# A nanobody interface on a Cylindrospermum Dabb family protein

Target, a Dabb family protein from Cylindrospermum sp. FACHB-282: MPQVQHVVLLSFKEEVTTEQITYLFGLLAELQQLIPGITHFSGGPNSSPEGLNQGYTHGFLMTFVSVEARDVYLPHPEHERVKAELNPCIEAVLVFDFDFKS

Starting nanobody: QVQLQESGGGLVQAGGSLRLSCAASGRIPIIAFMGWYRQAPGKERELVATIGLFGKTYYADSVRGRFTIARDNAKNTVYLQMNSLNPEDTAVYYCNARGIDERYFDLEHYWGQGTQVTVSS

The predicted pose of the binder on its target:
Amino acid sequence: MPQVQHVVLLSFKEEVTTEQITYLFGLLAELQQLIPGITHFSGGPNSSPEGLNQGYTHGFLMTFVSVEARDVYLPHPEHERVKAELNPCIEAVLVFDFDFKS
Amino acid sequence: QVQLQESGGGLVQAGGSLRLSCAASGRIPIIAFMGWYRQAPGKERELVATIGLFGKTYYADSVRGRFTIARDNAKNTVYLQMNSLNPEDTAVYYCNARGIDERYFDLEHYWGQGTQVTVSS
């Protein structure tokens, strides 16, 4: 059964502080303990020196044990609670999912 | 590096109230969440309430409407107002803080040593 990598790139509205961004990533990281099927979470500010980030300043990677686990995650109430705090802070978001085998 | 100190526990009659507090000290990261867990004898530790840095709260169903969590970010302190206590609320209450690193976004948990709350009938 294939696993899923869920890649998310973000930029934030001008008024959003580093403290707020760090808090929001805390909410995202906590989802590993609240929603079944998340096997990995990592994220951070862009550290690439290449200048190819197209305005996205931050990103995270979330790994799901299966396609079903990712599909359960998307409408999950705990995920929706995080989105309610996150979405008002976002300028732009890019989401890119792909399957993989370990 | 982060030390959590609870206070305010004790013995109270059913129907009474207690206010717990917990202060963080030491080298303090951004504390994304503060909260309270409890553990009664022979039971697993369970979530009671949490509060985020910007005031968003979450409560276990068993305490909703009776307990109120609040946070003073300037003092790195969390409070739990416990009203309408009953014997089933008897437990050791543990303060929890969840700090997050600004560079690596690693979430770490810090725990207090616990404070006993005993509710007599």

The site comprised a helical face running from target Glu19 to Gln33, nearby Glu85, and a strand patch formed by Gly43, Gly44, Pro45 and His58. All three nanobody loops (CDR1 to CDR3) met the helix, and CDR3 also reached the strands. Numbering is sequential along each chain.

No experimental measurements were used; all structures and binding effects are computational predictions. Each design introduced swaps into the baseline, the best nanobody up to that point, and was compared with it.

## CDR1 and CDR2 along the helix

With Phe33→Arg + Phe54→Tyr, the binder was expected to bind more tightly. In CDR2, Tyr54 retained packing against target Gln20 and Tyr23 and added hydrogen bonds to Glu19 and the Gln20 backbone, a plausible benefit of its hydroxyl. In CDR1, Arg33 kept target Leu27 but lost Gly26. Both swaps entered the baseline, their separate contributions unresolved.

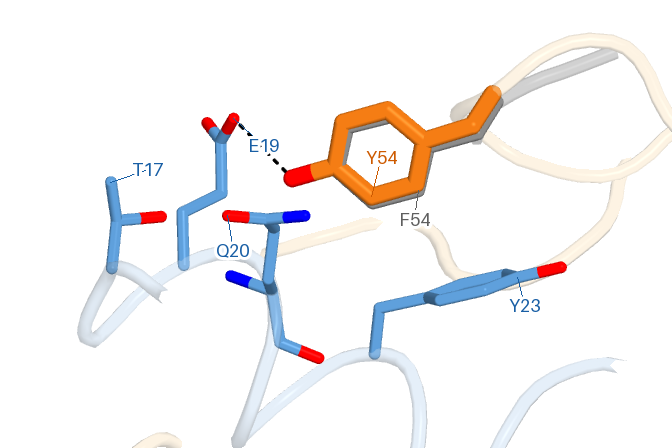
Phe54→Tyr beside target Glu19, Gln20 and Tyr23, with the old side chain gray, the new one orange and target residues blue. Each close-up shows one of several predicted models, with close polar atoms joined by dashes; only those that persist from model to model count as bonds in the text.

Ile30→Ala + Arg33→Phe was evaluated next, and predicted binding was far weaker. The variant could not be placed reliably on the target. Alanine may have been too short to replace the packing of Ile30 against target Glu19 and Thr22, although the reversal at position 33 could also have contributed.

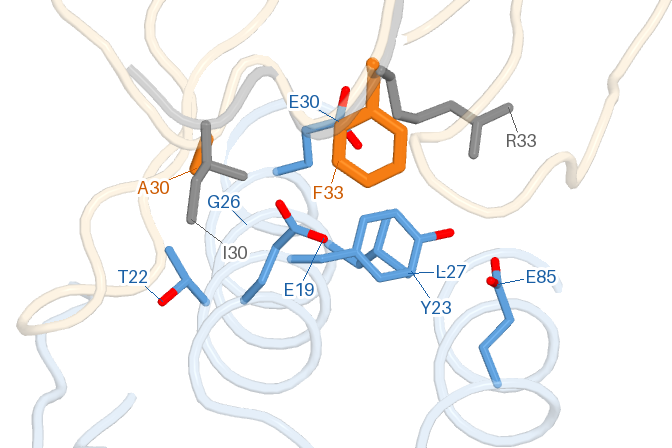
Ile30→Ala + Arg33→Phe, laid onto the earlier pose, near target Glu19, Thr22, Gly26 and Leu27.

The Ile30→Leu + Ala32→Phe variant was predicted to bind more tightly. Leu30 added target Tyr23 to the existing Glu19 and Thr22 contacts. Phe32 spanned target Tyr23, Gly26, Leu27 and Glu30, where alanine had reached only Tyr23. The pair probably covered the helix more fully, and both swaps were carried forward.

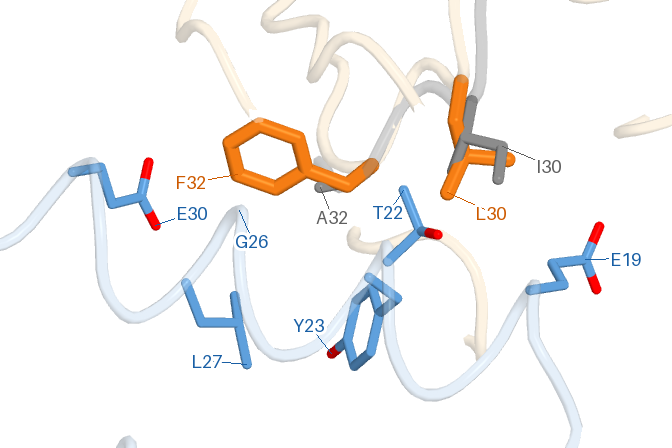
Ile30→Leu + Ala32→Phe along target Glu19, Thr22, Tyr23, Gly26, Leu27 and Glu30.

For Phe32→Ala + His109→Ala, computed affinity held roughly steady. Ala32 touched only target Tyr23, and CDR3 position 109 lost its packing and hydrogen bond with target Gln33. These losses did not explain the neutral outcome, which suggested that neither side chain was indispensable here. The baseline was retained.

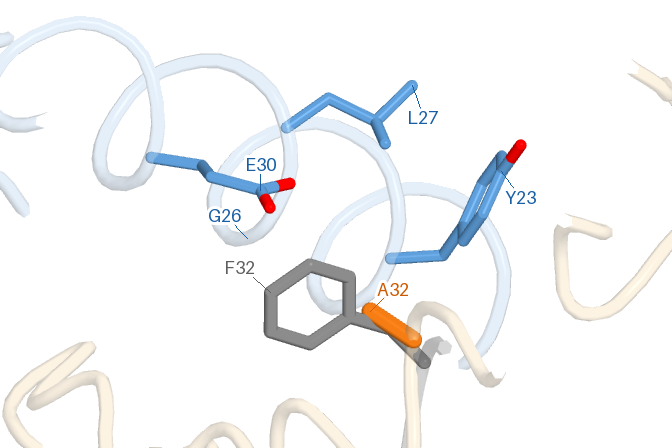
Phe32→Ala opposite target Tyr23, Gly26, Leu27 and Glu30.

## The strand patch and the middle of the helix

Predicted affinity following Phe105→Val + Leu107→Phe, both in CDR3, turned out lower. Phe105 had lain against target Thr22, Phe25, Gly43, Gly44 and His58, whereas the short valine made no lasting contact. Phe107 kept target Ala29 and exchanged Glu30 for Phe41. New hydrogen bonds from binder Tyr104 to target Thr22 apparently did not compensate.

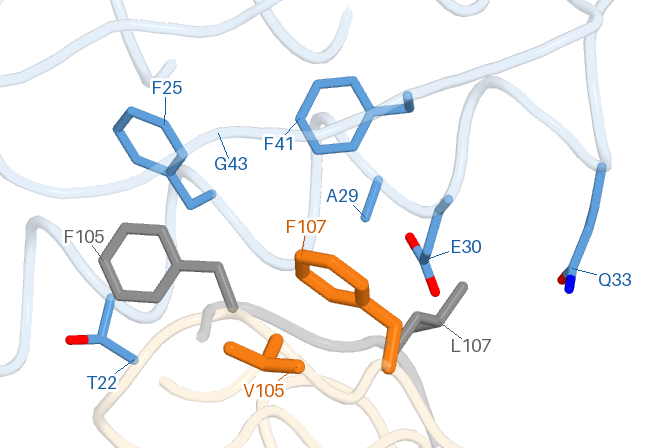
Phe105→Val + Leu107→Phe near target Phe25, Ala29, Glu30, Phe41 and Gly43.

With Gly52→Leu alone, the binder was expected to bind more tightly. This CDR2 glycine had made no consistent contact, while leucine packed against target Leu27. The gain most likely came from bringing two nonpolar side chains together, and Leu52 joined the baseline.

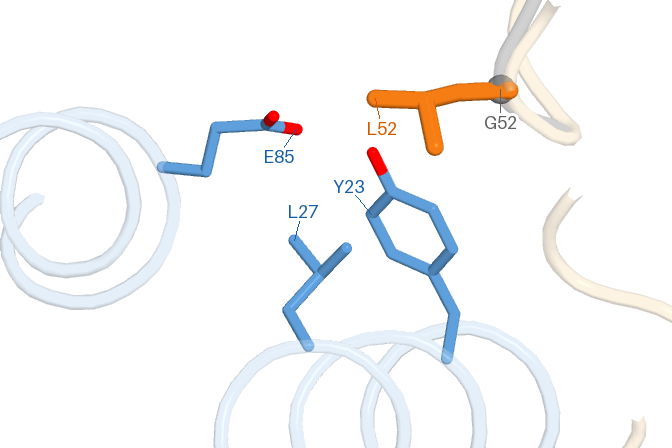
Gly52→Leu near target Tyr23, Leu27 and Glu85.

Evaluation of Phe32→Ser + Leu52→Met gave much weaker predicted binding. Ser32 retained only target Tyr23, and Met52 shifted from target Leu27 to Tyr23, so neither covered Leu27. Because alanine had been tolerated at position 32, the polarity of serine or the lost Leu52 contact seemed likelier causes than removal of the ring alone.

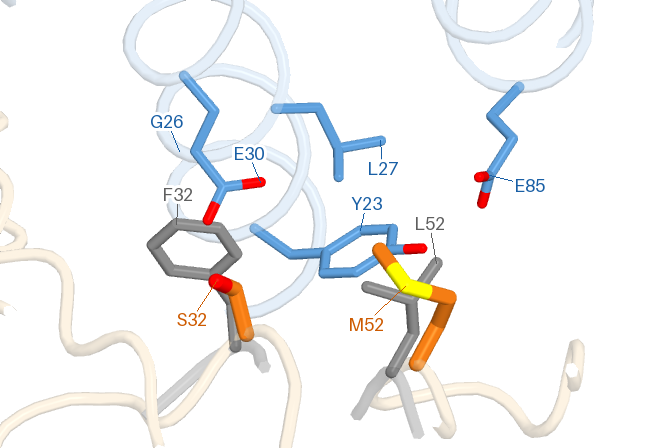
Phe32→Ser + Leu52→Met beside target Tyr23, Gly26, Leu27 and Glu30.

The Leu52→Tyr + Ile100→Arg variant was predicted to bind far less tightly, and no reliable binding geometry emerged. Leu52 had rested on target Leu27, and CDR3 Ile100 on target Thr22 and Gly26. A bulky ring or a long charged chain may have fitted these uncharged surfaces poorly, but the two effects were not separable.

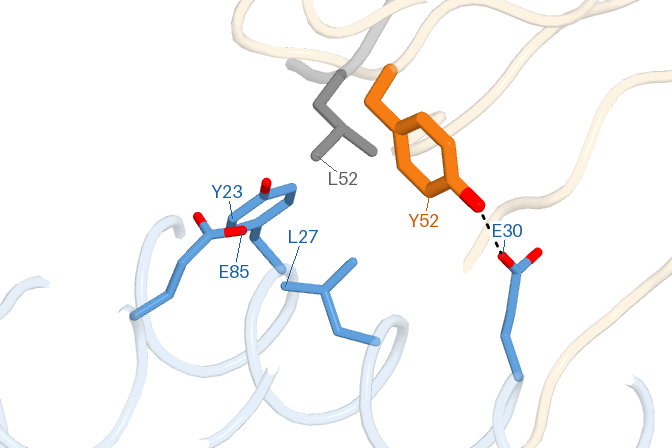
Leu52→Tyr near target Tyr23, Leu27, Glu30 and Glu85.

## The acidic positions on the helix

For Leu30→Ile + Arg33→Phe, computed affinity declined sharply. In this baseline, Arg33 formed a salt bridge with target Glu30, which phenylalanine could only pack against. Ile30 kept just target Glu19, and binder Phe32 lost Tyr23, Gly26 and Leu27. New contacts from binder Ile31 and Tyr37 suggested a shifted, less favorable fit.

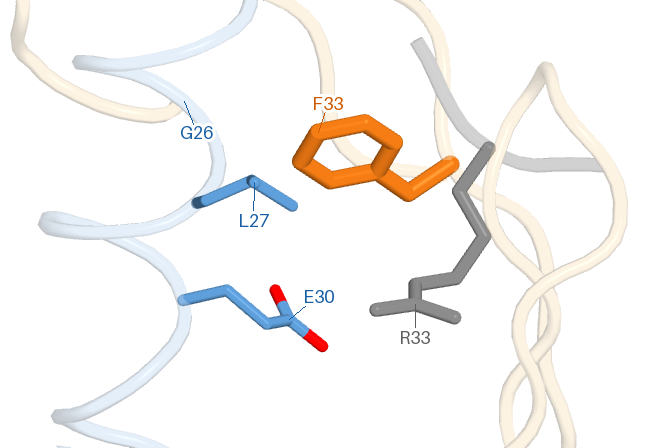
Arg33→Phe opposite target Gly26, Leu27 and Glu30.

Modelled affinity following Leu30→Glu + Tyr54→Asn was much lower. The binder's new glutamate lay close to target Glu19, probably causing repulsion, and no longer packed on Tyr23. Asn54 hydrogen-bonded to target Tyr23 and Glu85 but gave up the tyrosine's Glu19 bond and ring packing. Binder Leu53 also lost target Glu19.

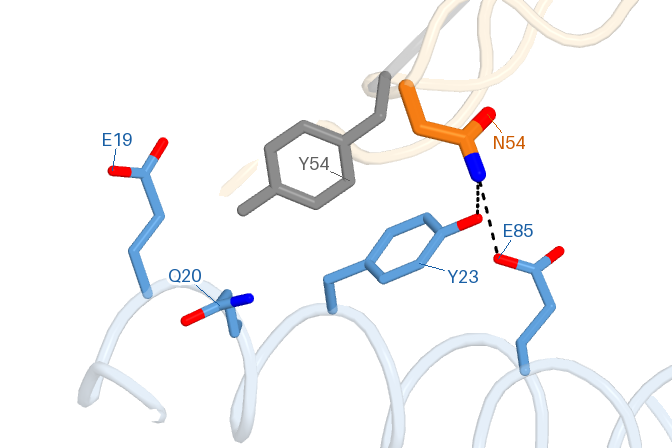
Tyr54→Asn among target Glu19, Gln20, Tyr23 and Glu85.

## CDR3 and its neighboring loops

With Tyr104→Arg + Phe105→Leu, the binder was expected to bind less tightly. Tyr104 had only grazed target Gly43, and arginine found no stable partner. Leu105 preserved contacts with target Phe25, Gly43 and Gly44 but lost His58. Glycines leave the backbone exposed, and a flat ring may have covered it better than leucine.

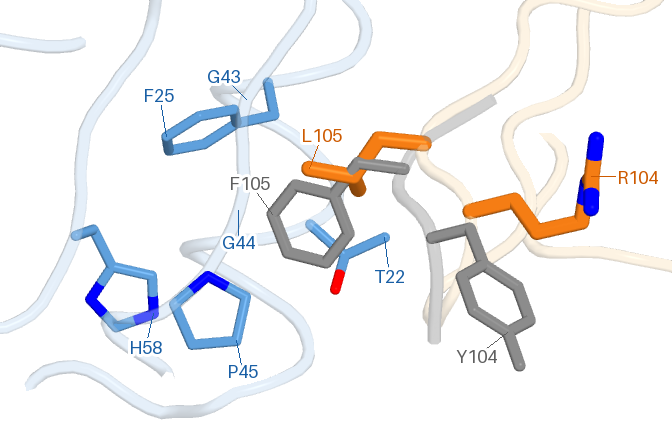
Tyr104→Arg + Phe105→Leu near target Phe25, Gly43, Gly44 and His58.

When Arg98→Asn + Phe105→Trp was evaluated, predicted binding was about as strong as the baseline's. Asn98 replaced a salt bridge to target Glu30 with a hydrogen bond. Trp105 kept target Phe25 and Gly44, trading Gly43 and His58 for Ile21, Thr22 and Pro45. Both swaps may have been adequate substitutes, or their effects may have cancelled; neither was adopted.

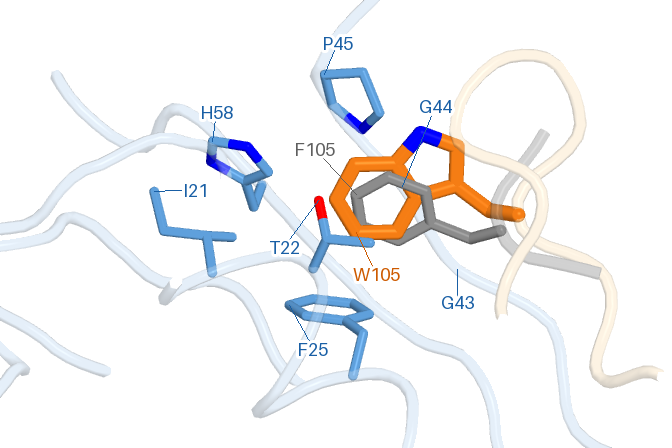
Phe105→Trp against target Ile21, Thr22, Phe25, Gly44 and Pro45.

The Leu52→Met + Arg98→Leu variant was predicted to bind less tightly. Methionine again contacted target Tyr23 instead of Leu27. Leu98 packed against target Glu30 but, unlike arginine or asparagine, offered no polar partner for its carboxylate, and binder Phe32 lost contact with that residue. Either swap could have accounted for the decline.

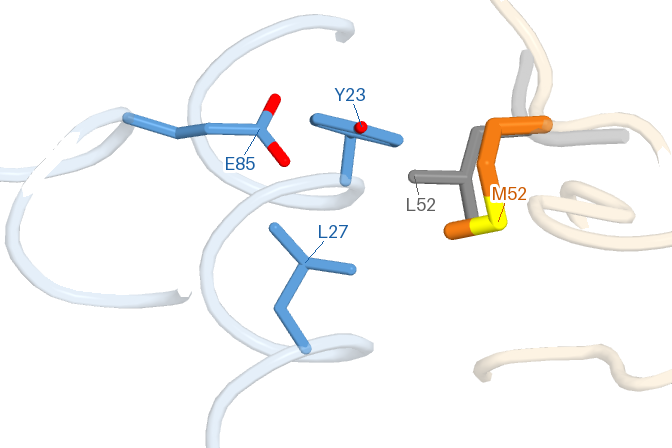
Leu52→Met near target Tyr23, Leu27 and Glu85.

For Phe32→Leu + Leu107→Ile, computed affinity declined. Leu32 reached the same four target residues as phenylalanine, and Ile107 added target Gly26 to Ala29 and Glu30. Binder His109 lost its hydrogen bond to target Gln33, but that loss had been tolerated earlier, so the contacts offered no clear explanation.

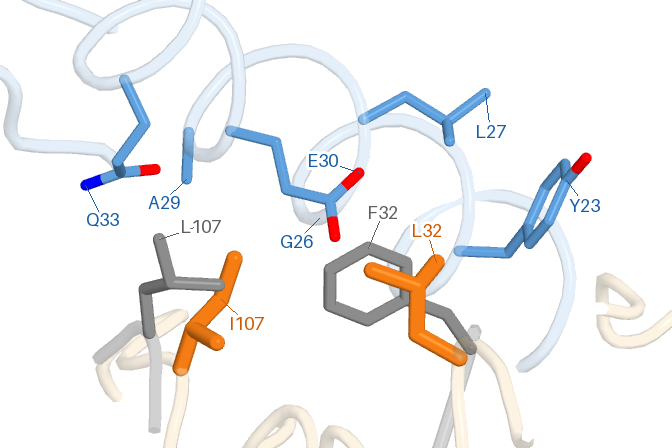
Phe32→Leu + Leu107→Ile along target Tyr23, Gly26, Leu27, Ala29, Glu30 and Gln33.

Predicted affinity following Tyr54→His + Leu107→Pro turned out far lower. His54 kept target Tyr23 but lost Gln20 and the Glu19 hydrogen bond, while Pro107 kept Ala29 but lost Glu30. Binder Phe32 also left target Leu27, and His109 lost its bond to Gln33. The shorter ring, proline's constraint on the backbone, or both may have disturbed the fit.

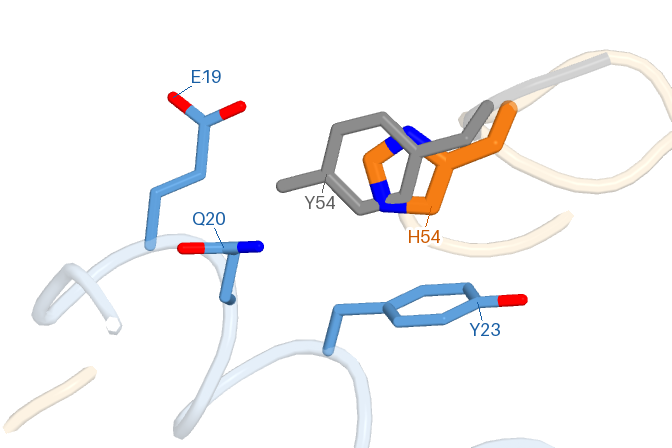
Tyr54→His beside target Glu19, Gln20 and Tyr23.

With Phe105→Leu + His109→Asn, the binder was expected to bind much less tightly. Leu105 reached only target Phe25 and Gly43, losing Gly44 and His58, and Asn109 did not hold target Gln33. Since alanine had been tolerated at position 109, reduced coverage of the strand patch was the likelier cause, though it was not isolated.

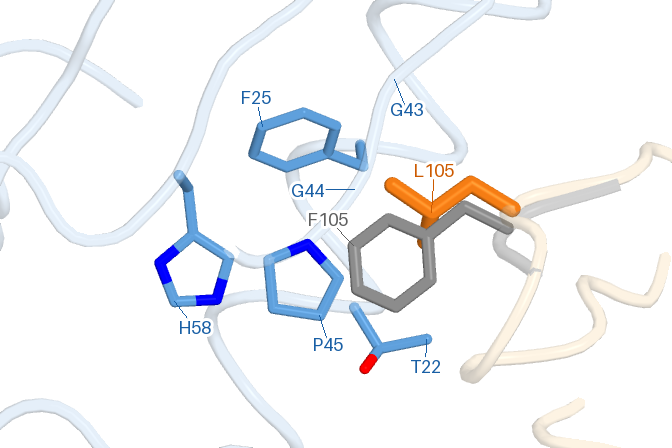
Phe105→Leu near target Phe25, Gly43, Gly44 and His58.

## The surface around target Tyr23

Tyr54→Glu was evaluated alone, and predicted binding was far weaker. Glutamate still touched target Tyr23 but lost Gln20 and the Glu19 hydrogen bond, and it sat near the like charge of target Glu85. Binder Leu53 again lost target Glu19. Repulsion probably compounded the loss of the tyrosine's interactions.

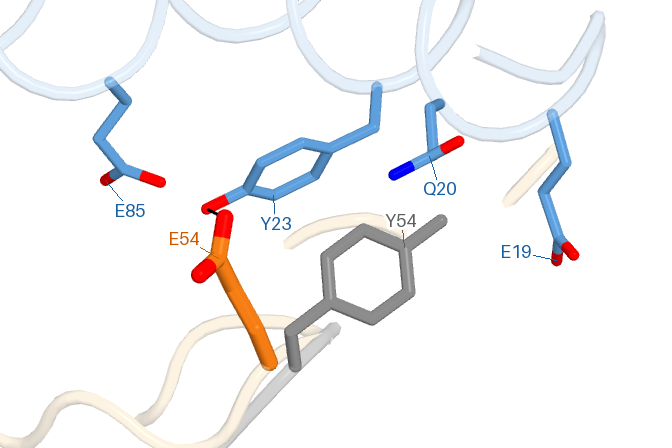
Tyr54→Glu among target Glu19, Gln20, Tyr23 and Glu85.

The Phe32→Leu + Glu102→Phe variant was predicted to bind less tightly. Leu32 retained target Tyr23 and Gly26 but lost Leu27 and Glu30. In CDR3, Phe102 packed against target Thr18 and Thr22, where glutamate had only brushed Thr22. Given the earlier tolerance of Ala32, these contacts did not settle the cause.

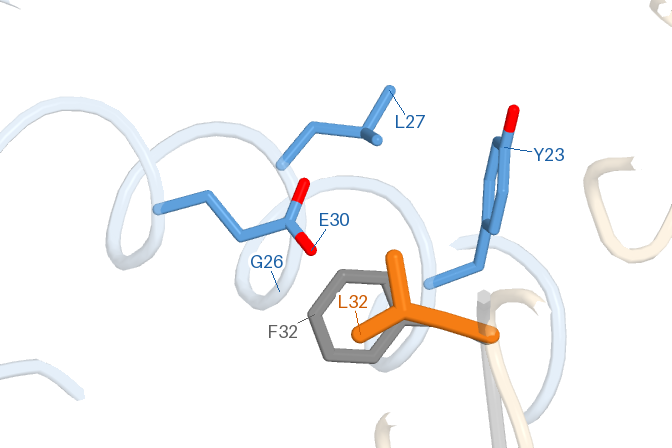
Phe32→Leu opposite target Tyr23, Gly26, Leu27 and Glu30.

## Preferences of the site

The best design carried Ile30→Leu + Ala32→Phe + Phe33→Arg + Gly52→Leu + Phe54→Tyr. It had a confidently modelled interface and was predicted to bind far more tightly than the starting nanobody.

Its sequence: QVQLQESGGGLVQAGGSLRLSCAASGRIPLIFRMGWYRQAPGKERELVATILLYGKTYYADSVRGRFTIARDNAKNTVYLQMNSLNPEDTAVYYCNARGIDERYFDLEHYWGQGTQVTVSS

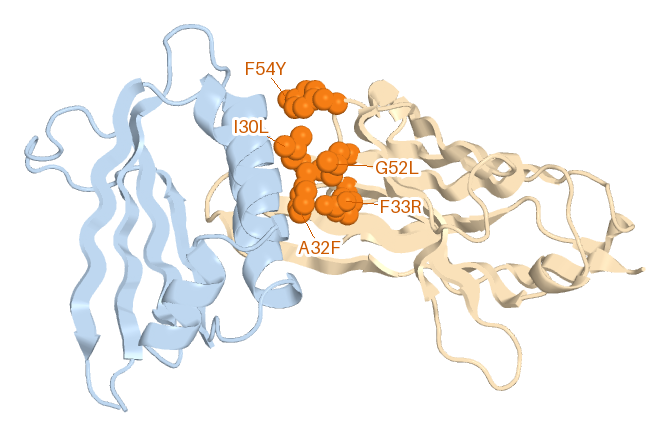
The whole final complex, with the target pale blue, the binder pale orange and side chains that differ from the start as orange spheres.

The predictions favored nonpolar coverage of the helix, combined with polar partners for its glutamates. Single swaps gave the clearest support to binder Leu52, against target Leu27, and Tyr54, which packed on target Gln20 and Tyr23 and hydrogen-bonded to Glu19. Paired swaps favored leucine at binder position 30, arginine at 33 and a hydrogen-bond donor at 98, the last two facing target Glu30. They also favored a large aromatic side chain at 105 over the strand patch. Binder Leu53, Ile100 and Leu107 completed the helix packing, while Phe32 and His109 made contacts whose value remained uncertain.

The predictions argued against acidic side chains near target Glu19 or Glu85, shorter replacements for Tyr54, and aliphatic residues at binder position 105. Designs that replaced Leu52 with methionine or tyrosine, or Leu107 with phenylalanine, isoleucine or proline, were also disfavored, although each carried a second swap.